The starting design was a 73-residue helical minibinder, modelled against the ferrichrome-binding protein of Aliivibrio fischeri. Every structure and every effect on binding described here was computed, not measured.

Target sequence: MHHQDQLAELSYKTSRLMIEHLDSVIVTEQASQVVLNKIVALLTPQVTQGLPPYFHDIETIKEAEIWLKKMSNESQLFMVSAKNTNDIIGFLFLSGSDNKEVHLGYLLGDEYWHKGYGSELLGGLLDYLHEHPSIERLVGGVDKDNIASAKLLEKVGFTTKEEKHPMVVFYEYIFNHT

Starting design: MSEEEKARILRLMKKGMKIFDALPKKIQKKLKELAKKGSLEEMKEEARKLGLTDEEDIEGLALFVIRKANSAA

A model of the two together, with the target as the first chain:
């Protein structure tokens, strides 16, 4: 709970990206509608095939509303935007219940893949958390056949955890500031 | 892993998601905490303690909760 409050203040920029908490973006009904439309547009089958089932089959604004409410209740949710267009291109999720282990999720729309945005997003997150110590580790799961995500996590310094799922490899990043 | 086995696991996790979402919030929290450190077999045992008897429901719930508890997205 306390570490979730500190994560709610997370905000950072990279050379091309702005990462902002959902609550700082949804300040009007119009902004809320923009976010809902982006959820539908970005959660395509290609994007979601490597994500858990609760990301799947979000095809309408109503489904996006339900999904957004559920994700916001379970995690700190951040918009990933391109600085030059202000276009929302992805999402970042951070969740944890009661300790210093925080579970990481992220996605980028498939038109933004293979342009270095993923490593830029995660590298910025790690820089922020090194500068604002609050957690002991990040944990994330990647489908075993999602080579791109596995390579990305490894590139930014994550290492594998012991396997406990037939379809998913779990990765961790441990902070050395305790 | 074959495409057929991936599809089976995804189908099972979708069944597990429906079961999980229907559980009381207190039980949902308990399962997520147990899944952070528990094995797939330990989660299957917890599913049986909840009264599940169908093997696909048991496996699906265990697979879903482990995925959910160890990856937020």
């Amino acid at each position: 709970m306390h570490h979730q409050d500190q994560l709610a203040e997370l905000s950072y920029k990279t050379s091309r990206l702005m990462i902002e908490h959902l609550d700082s973006v949804i300040v009007t009904e119009q902004a809320s509608q923009v976010v809902l439309n982006k959820i539908v547009a970005l959660l395509t089958p290609q994007v979601t095939q490597g994500l858990p089932p609760y990301f799947h089959d979000i095809e309408t604004i109503k489904e996006a509303e339900i999904w957004l409410k559920k994700m916001s209740n379970e995690s700190q949710l951040f918009m990933v935007s391109a600085k030059n267009t202000n276009d929302i291109i992805g999402f970042l999720f951070l969740s944890g219940s009661d300790n210093k282990e925080v579970h990481l999720g992220y996605l980028l729309g498939d038109e933004y893949w293979h342009k270095g945005y993923g490593s830029e997003l995660l590298g910025g997150l790690l820089d922020y958390l090194h500068e604002h110590p609050s957690i002991e580790r990040l944990v994330g799961g990647v489908d075993k056949d999602n080579i791109a995500s596995a390579k990305l996590l490894e590139k930014v310094g994550f290492t594998t955890k012991e396997e406990k799922h037939p379809m998913v490899v779990f990765y961790e990043y441990i902070f050395n500031h305790t | 892993m074959s495409e057929e086995e991936k599809a089976r696991i995804l189908r099972l996790m979708k069944k597990g998601m429906k079961i999980f979402d229907a559980l009381p919030k207190k039980i949902q929290k308990k399962l997520k905490e147990l899944a952070k450190k528990g094995s797939l077999e330990e989660m299957k045992e917890e599913a049986r303690k909840l009264g599940l008897t169908d093997e696909e429901d048991i496996e699906g719930l265990a697979l879903f909760v482990i995925r959910k508890a160890n990856s937020a997205a």

Binder helices 1 and 4 lay against two stretches of the target, Pro52 to His56 and Lys164 to Phe170. Helix 2 made backbone hydrogen bonds to target Lys164, while the C-terminal tail reached target Phe55, His103 and Gly105. Salt bridges joined the binder to target Lys70, Glu74, Asp143 and Asp145. All mutations below are in the binder.

## Step 1: position 67

The first mutation was p.Arg67Gln, in helix 4, where arginine lay against target Pro52 and Val168 and paired with Asp143. The design ranked better and became the running best. Glutamine kept the nonpolar contacts without the salt bridge, so this largely hydrophobic site may suit a neutral side chain better.

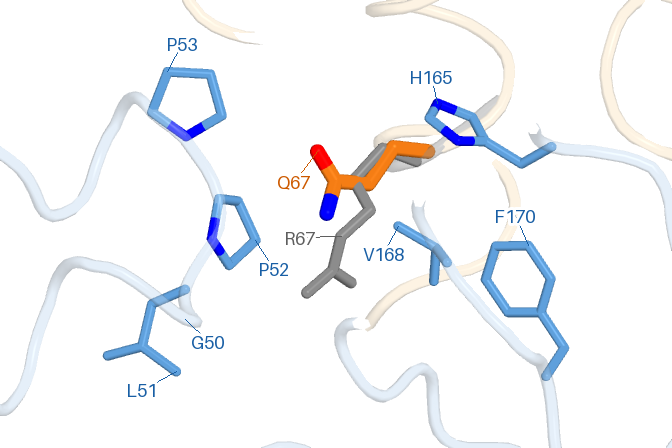
Binder p.Arg67Gln near target Pro52, His165 and Val168, with the old side chain gray, the new one orange and target residues blue. The close-ups each come from a single predicted structure, whose polar contacts are dashed; the text follows the consensus of the predictions, so the two can differ.

## Step 2: positions 13 and 67

In p.Met13Trp/p.Gln67His, the helix 1 methionine had touched target Pro53 and His165, and the glutamine Pro52 and Val168. Predicted binding was weaker, and both mutations were dropped. Trp13 added target Pro52, Met167 and Val168, and His67 added Phe170, but binder Met17 lost target Pro53 and binder Lys68 lost target Tyr54. The two rings may have crowded one patch.

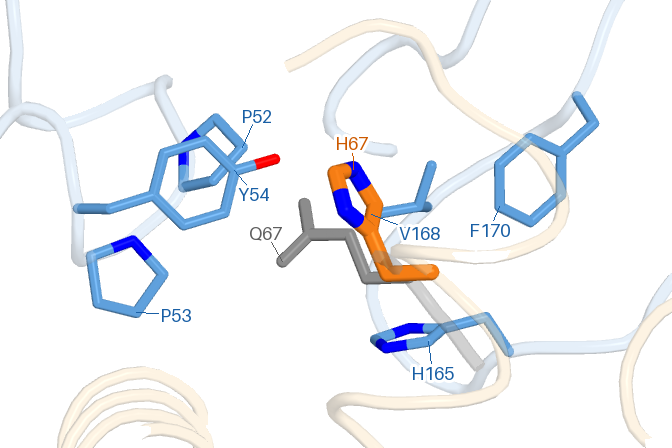
Binder p.Gln67His beside target Pro52, Val168 and Phe170.

## Step 3: positions 64 and 66

Both parts of p.Phe64Val/p.Ile66Leu fell in helix 4, where phenylalanine rested on target Pro53 and Tyr54, and isoleucine on Lys164 and His165. The pair was computed to be unfavorable and was discarded. Val64 made no lasting contact and Leu66 only grazed the target, so looser packing at either position could be responsible.

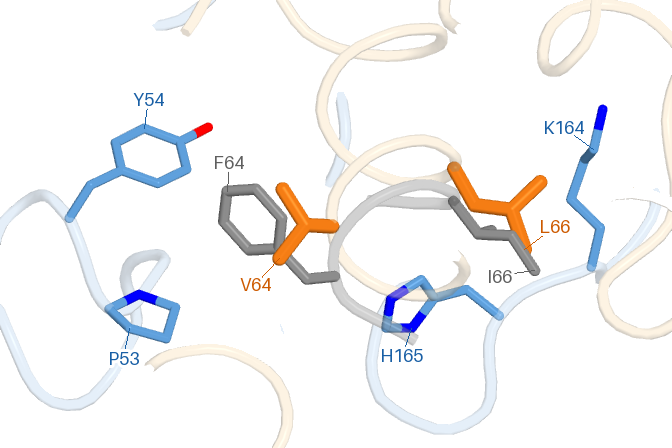
Binder p.Phe64Val/p.Ile66Leu with target Pro53, Tyr54, Lys164 and His165.

## Step 4: positions 67 and 73

Next came p.Gln67Trp/p.Ala73Gln. The glutamine sat on target Pro52 and Val168, while the terminal alanine touched Phe93 and made a backbone hydrogen bond to Tyr54. The modelled interaction got stronger, giving a new running best. Trp67 spread across target Leu51, Pro52, Met167, Val168 and Phe170, and Gln73 met Tyr54, Phe55, Met71 and Phe93. Both plausibly covered more hydrophobic surface, though this step could not separate their effects.

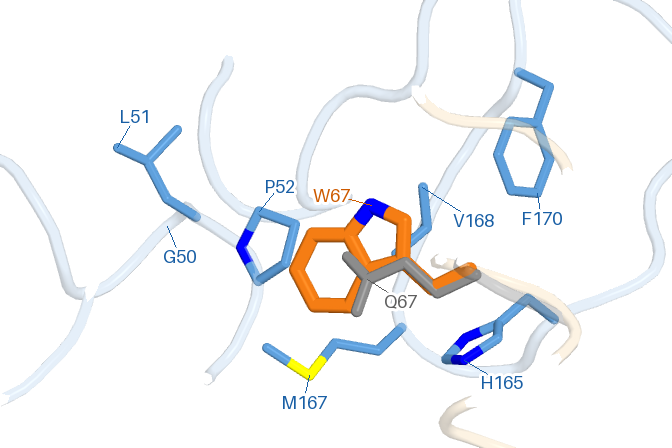
Binder p.Gln67Trp among target Leu51, Pro52, Met167, Val168 and Phe170.

## Step 5: positions 6 and 68

The mutations p.Lys6Arg/p.Lys68Glu replaced two lysines. Lys6, in helix 1, paired with target Asp143 and Asp145 and touched Met167; Lys68, in helix 4, lay on target Tyr54 and paired with Glu74, near Lys70. The result ranked worse and was set aside. Arg6 kept the salt bridges and added a hydrogen bond to the target's Gln49 backbone. Glu68 paired with target Lys70, which binder Asp21 lost, but left Tyr54 and faced Glu74's like charge. The charge reversal seems the likelier cause, although it was not tested alone.

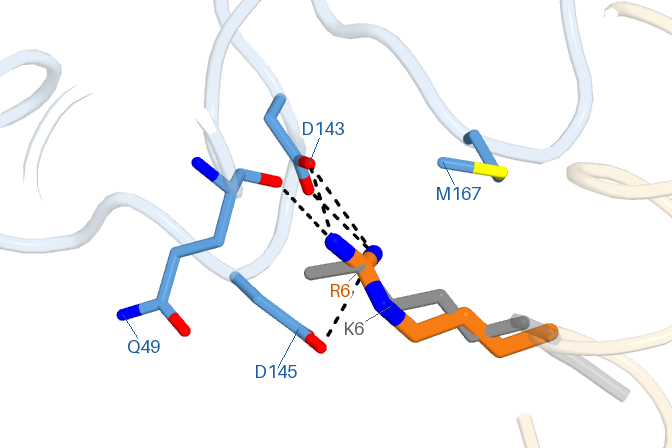
Binder p.Lys6Arg with target Gln49, Asp143, Asp145 and Met167.

## Step 6: position 6

With p.Lys6Leu, a hydrophobic residue replaced the lysine that bridged target Asp143 and Asp145. This was a far poorer predicted binder and was not kept. The complex could not be modelled reliably, perhaps because leucine offers the aspartates no countercharge.

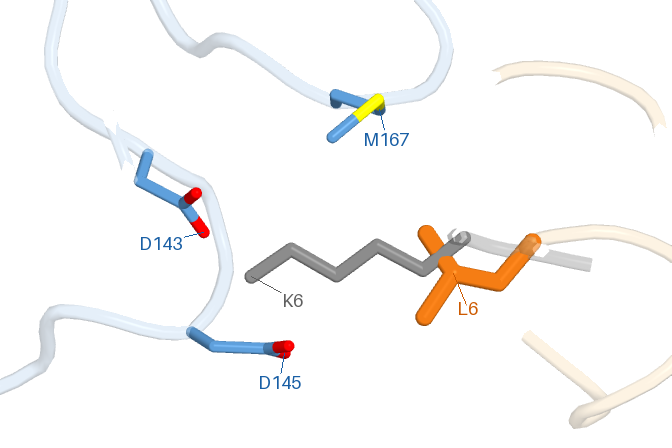
Binder p.Lys6Leu near target Asp143, Asp145 and Met167.

## Step 7: position 67

The mutation p.Trp67Tyr exchanged the ring lying on target Leu51, Pro52, Met167, Val168 and Phe170 for another aromatic. Predicted binding was much weaker, so tryptophan stayed. Tyrosine no longer reached Leu51 or Met167, and binder Phe64 lost target Pro53. The broader indole apparently fits this site in a way that tyrosine cannot.

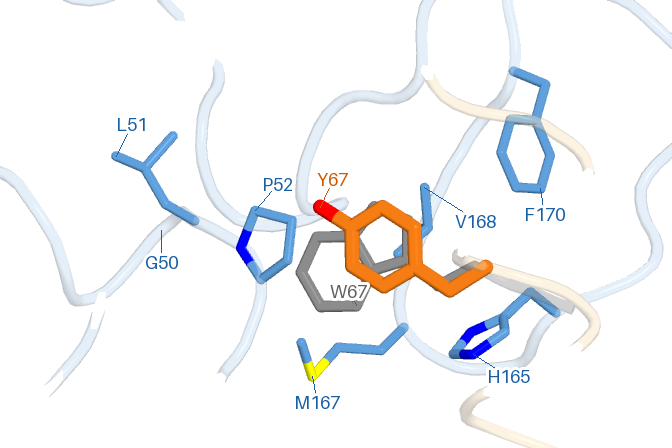
Binder p.Trp67Tyr among target Leu51, Pro52, Met167, Val168 and Phe170.

## Step 8: positions 9 and 35

Before p.Ile9Asp/p.Ala35Gly, the helix 1 isoleucine covered target Pro166 and Met167, and the helix 2 alanine hydrogen-bonded to Lys164 through its backbone. The design ranked far worse and was abandoned. No dependable binding arrangement emerged. A charge against nonpolar residues could explain this, as could glycine loosening helix 2.

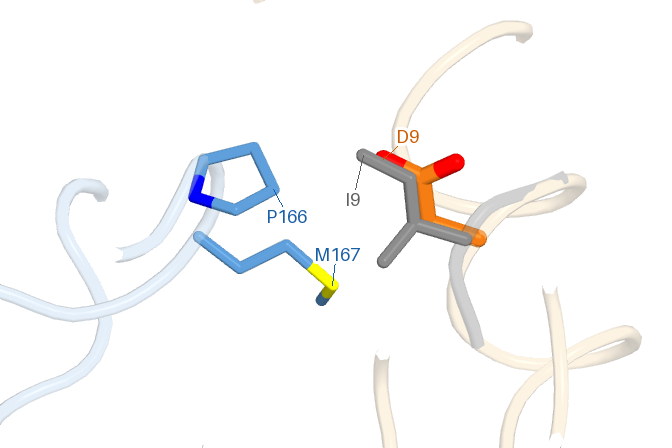
Binder p.Ile9Asp beside target Pro166 and Met167.

## Step 9: position 14

In helix 1, p.Lys14Ser shortened a side chain that lay along target Pro53 and His56 and paired with Asp57. The modelled interaction got weaker, and lysine was retained. Serine merely brushed Pro53, probably lacking both the reach for His56 and the charge for Asp57.

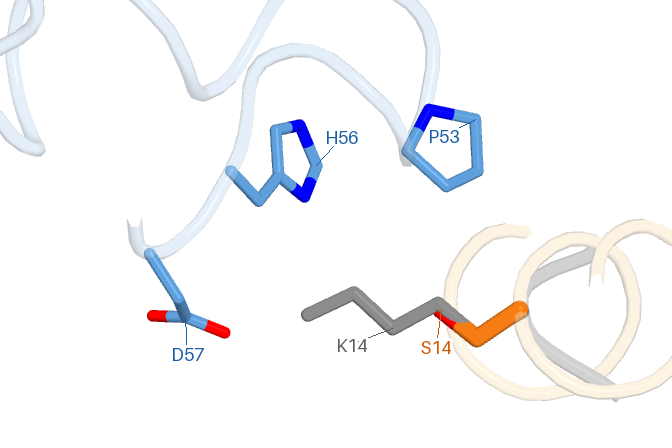
Binder p.Lys14Ser with target Pro53, His56 and Asp57.

## Step 10: positions 9 and 14

The pair p.Ile9Val/p.Lys14Leu altered the isoleucine on target Pro166 and Met167 and the lysine on Pro53, His56 and Asp57. It was computed to be strongly unfavorable, and neither mutation was kept. Val9 held only Met167 and Leu14 only Pro53, while binder Met17 and Phe64 both lost target Pro53. Thinner packing and the missing salt bridge may each have contributed.

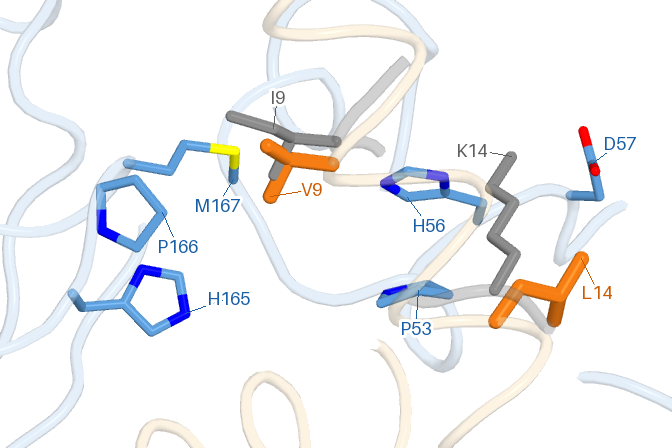
Binder p.Ile9Val/p.Lys14Leu with target Pro53, His56, Asp57, Pro166 and Met167.

## Step 11: position 10

The mutation p.Leu10Asp changed a helix 1 leucine that touched target Met167. The design ranked worse, leaving the running best unchanged. Aspartate still touched Met167, so the contacts offer little explanation, though a carboxylate generally suits methionine less well than leucine does.

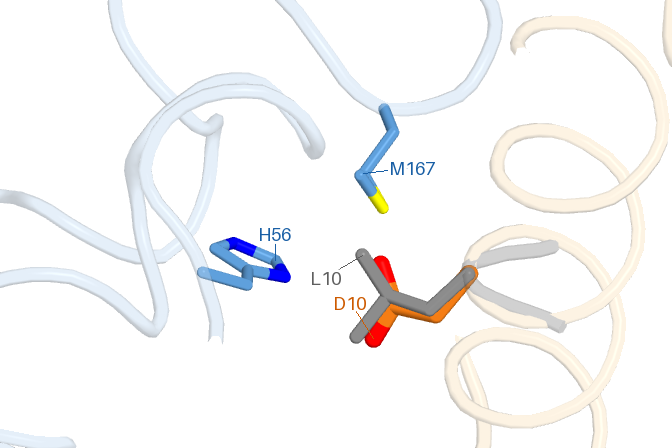
Binder p.Leu10Asp near target His56 and Met167.

## Step 12: position 6

With p.Lys6Asn, a neutral polar residue replaced the lysine contacting target Asp143, Asp145 and Met167. Predicted binding became far weaker, and the mutation was dropped. Asparagine managed only a hydrogen bond to Asp145, and binder Met13 and Trp67 lost target Met167. Polarity alone seemed no substitute for a long, positive side chain.

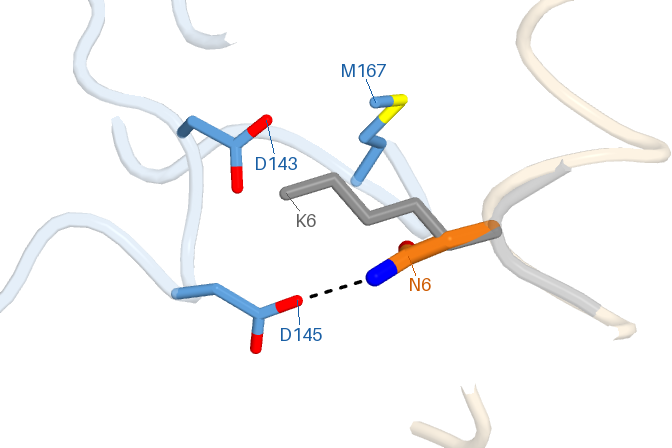
Binder p.Lys6Asn with target Asp143, Asp145 and Met167.

## Step 13: position 64

The mutation p.Phe64Glu put an acid in place of the ring on target Pro53 and Tyr54. It gave a poorer predicted binder and was not carried forward. Glutamate scarcely reached Tyr54, and binder Met13 lost target His165 and Met167. Like valine earlier, it apparently could not reproduce the ring-on-ring packing.

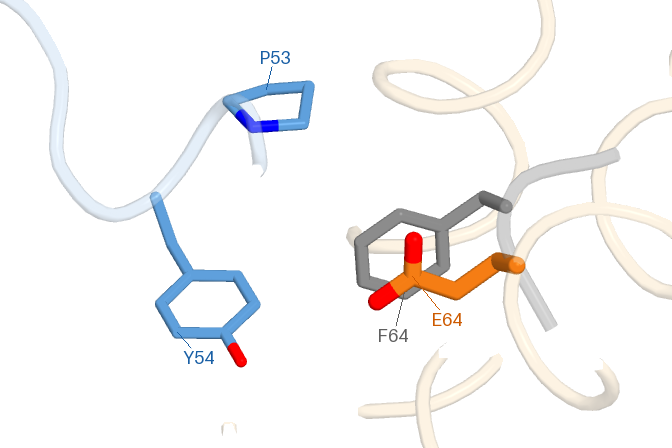
Binder p.Phe64Glu beside target Pro53 and Tyr54.

## Step 14: position 73

At the C-terminus, p.Gln73Pro replaced the glutamine touching target Tyr54, Phe55, Met71 and Phe93. The mutation was computed to be favorable and joined the running best. Proline stayed in this pocket and made a backbone hydrogen bond to Tyr54. Binder Ala72 gained target Leu94, although the tail lost backbone bonds to target Ser95 and His103. A compact, rigid, nonpolar ring may settle more readily among these hydrophobic residues.

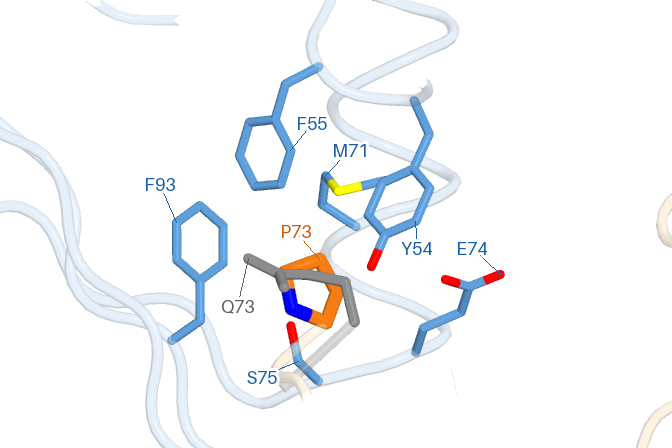
Binder p.Gln73Pro among target Tyr54, Phe55, Met71 and Phe93.

## Step 15: positions 13 and 70

In p.Met13Glu/p.Asn70Glu, the methionine had rested on target His165 and Met167, and the helix 4 asparagine on Phe170. Predicted binding was stronger, and both mutations were carried forward. Glu13 touched target Pro53 and hydrogen-bonded to His165. Glu70 lay against target Val139 and Phe170 and paired with Lys161, despite the like charge of Glu101 nearby. Either new polar interaction could account for the gain.

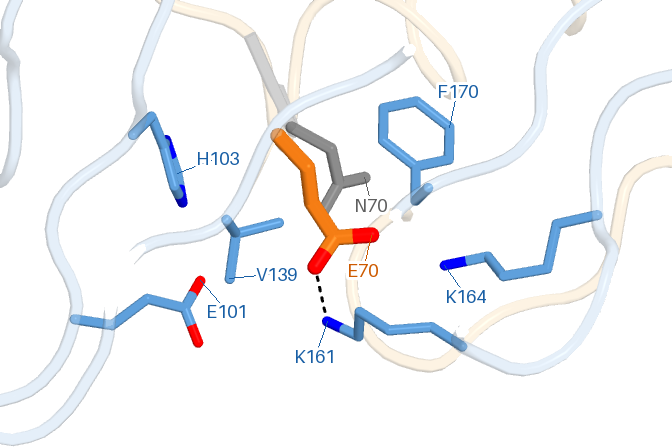
Binder p.Asn70Glu with target Glu101, Val139, Lys161 and Phe170.

## Step 16: positions 6 and 70

The mutations p.Lys6Met/p.Glu70Tyr replaced the lysine paired with target Asp143 and Asp145 and the glutamate paired with Lys161. The design ranked worse and was discarded. Met6 only skimmed Asp145 and Met167, while Tyr70 lay on Val139, Lys161 and Phe170. Binder Trp67 also lost target His165 and Met167. The missing salt bridges are a likely cause, consistent with the other neutral residues tried at position 6.

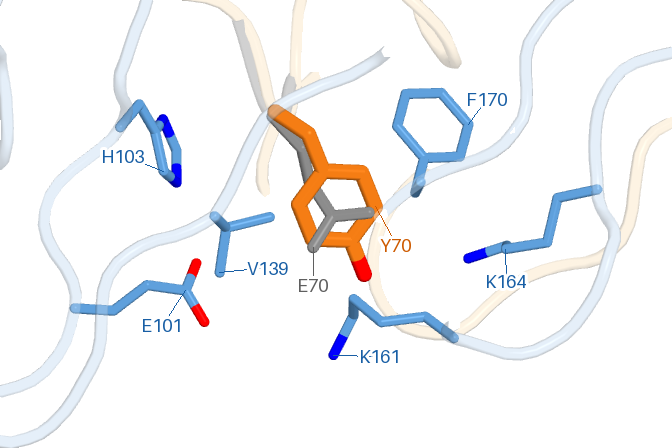
Binder p.Glu70Tyr with target Glu101, Val139, Lys161 and Phe170.

## Step 17: positions 67 and 73

Before p.Trp67Tyr/p.Pro73Phe, tryptophan spanned target Gly50 to Pro53, His165, Met167, Val168 and Phe170, and proline sat among Tyr54, Phe55, Met71 and Phe93. The modelled interaction got much weaker, and the pair was dropped. Tyr67 kept only Pro52, Val168 and Phe170. Phe73 left Tyr54 and Met71 for Leu51, Pro52 and Gly105, and binder Lys6 lost target Asp143. Since p.Trp67Tyr alone had ranked far worse, phenylalanine's own effect remained unclear.

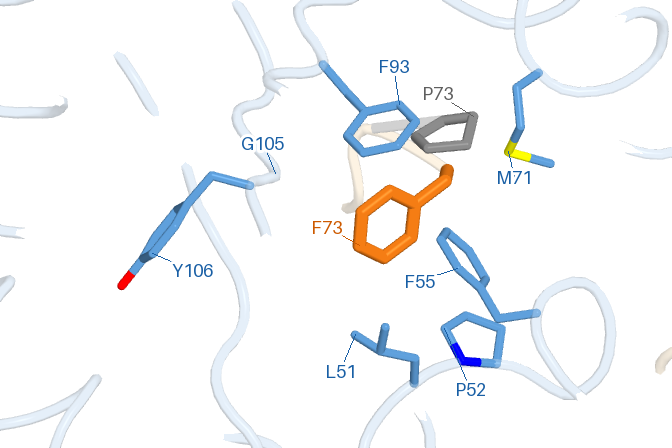
Binder p.Pro73Phe among target Leu51, Pro52, Phe55, Phe93 and Gly105.

## The overall best design

The best design came from step 15 and differed from the start by p.Met13Glu/p.Arg67Trp/p.Asn70Glu/p.Ala73Pro. It ranked far better than the starting design, and its interface was predicted with confidence.

Final sequence: MSEEEKARILRLEKKGMKIFDALPKKIQKKLKELAKKGSLEEMKEEARKLGLTDEEDIEGLALFVIWKAESAP

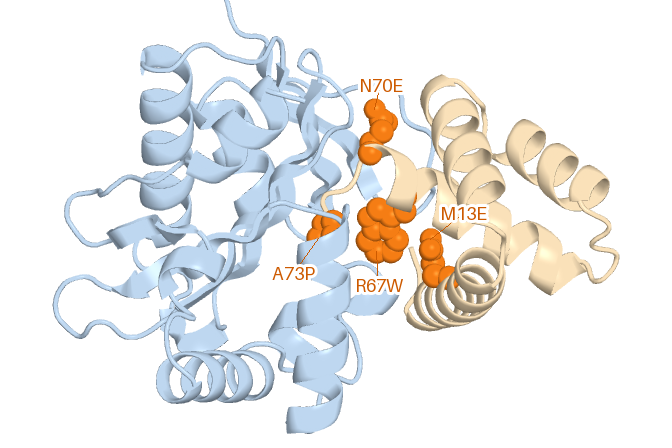
The final complex, with the target pale blue, the binder pale orange and side chains that differ from the start as orange spheres.

The predictions favored tryptophan at binder position 67, between target Leu51, Pro52, Met167, Val168 and Phe170, and a long, positive side chain at position 6 for target Asp143 and Asp145. Around these they favored lysine at 14 for target Asp57, phenylalanine at 64 on target Pro53 and Tyr54, leucine at 10 on target Met167, and proline at 73 by target Phe55, Met71 and Phe93.

Other preferences rested only on paired mutations: isoleucine at binder positions 9 and 66, lysine at 68 for target Glu74, and glutamates at 13 and 70 for target His165 and Lys161. The predictions argued against neutral residues at binder positions 6 and 14, tyrosine at 67, and small or acidic side chains where helices 1 and 4 covered the target's Pro53, Tyr54, Pro166 and Met167 through positions 9, 10 and 64.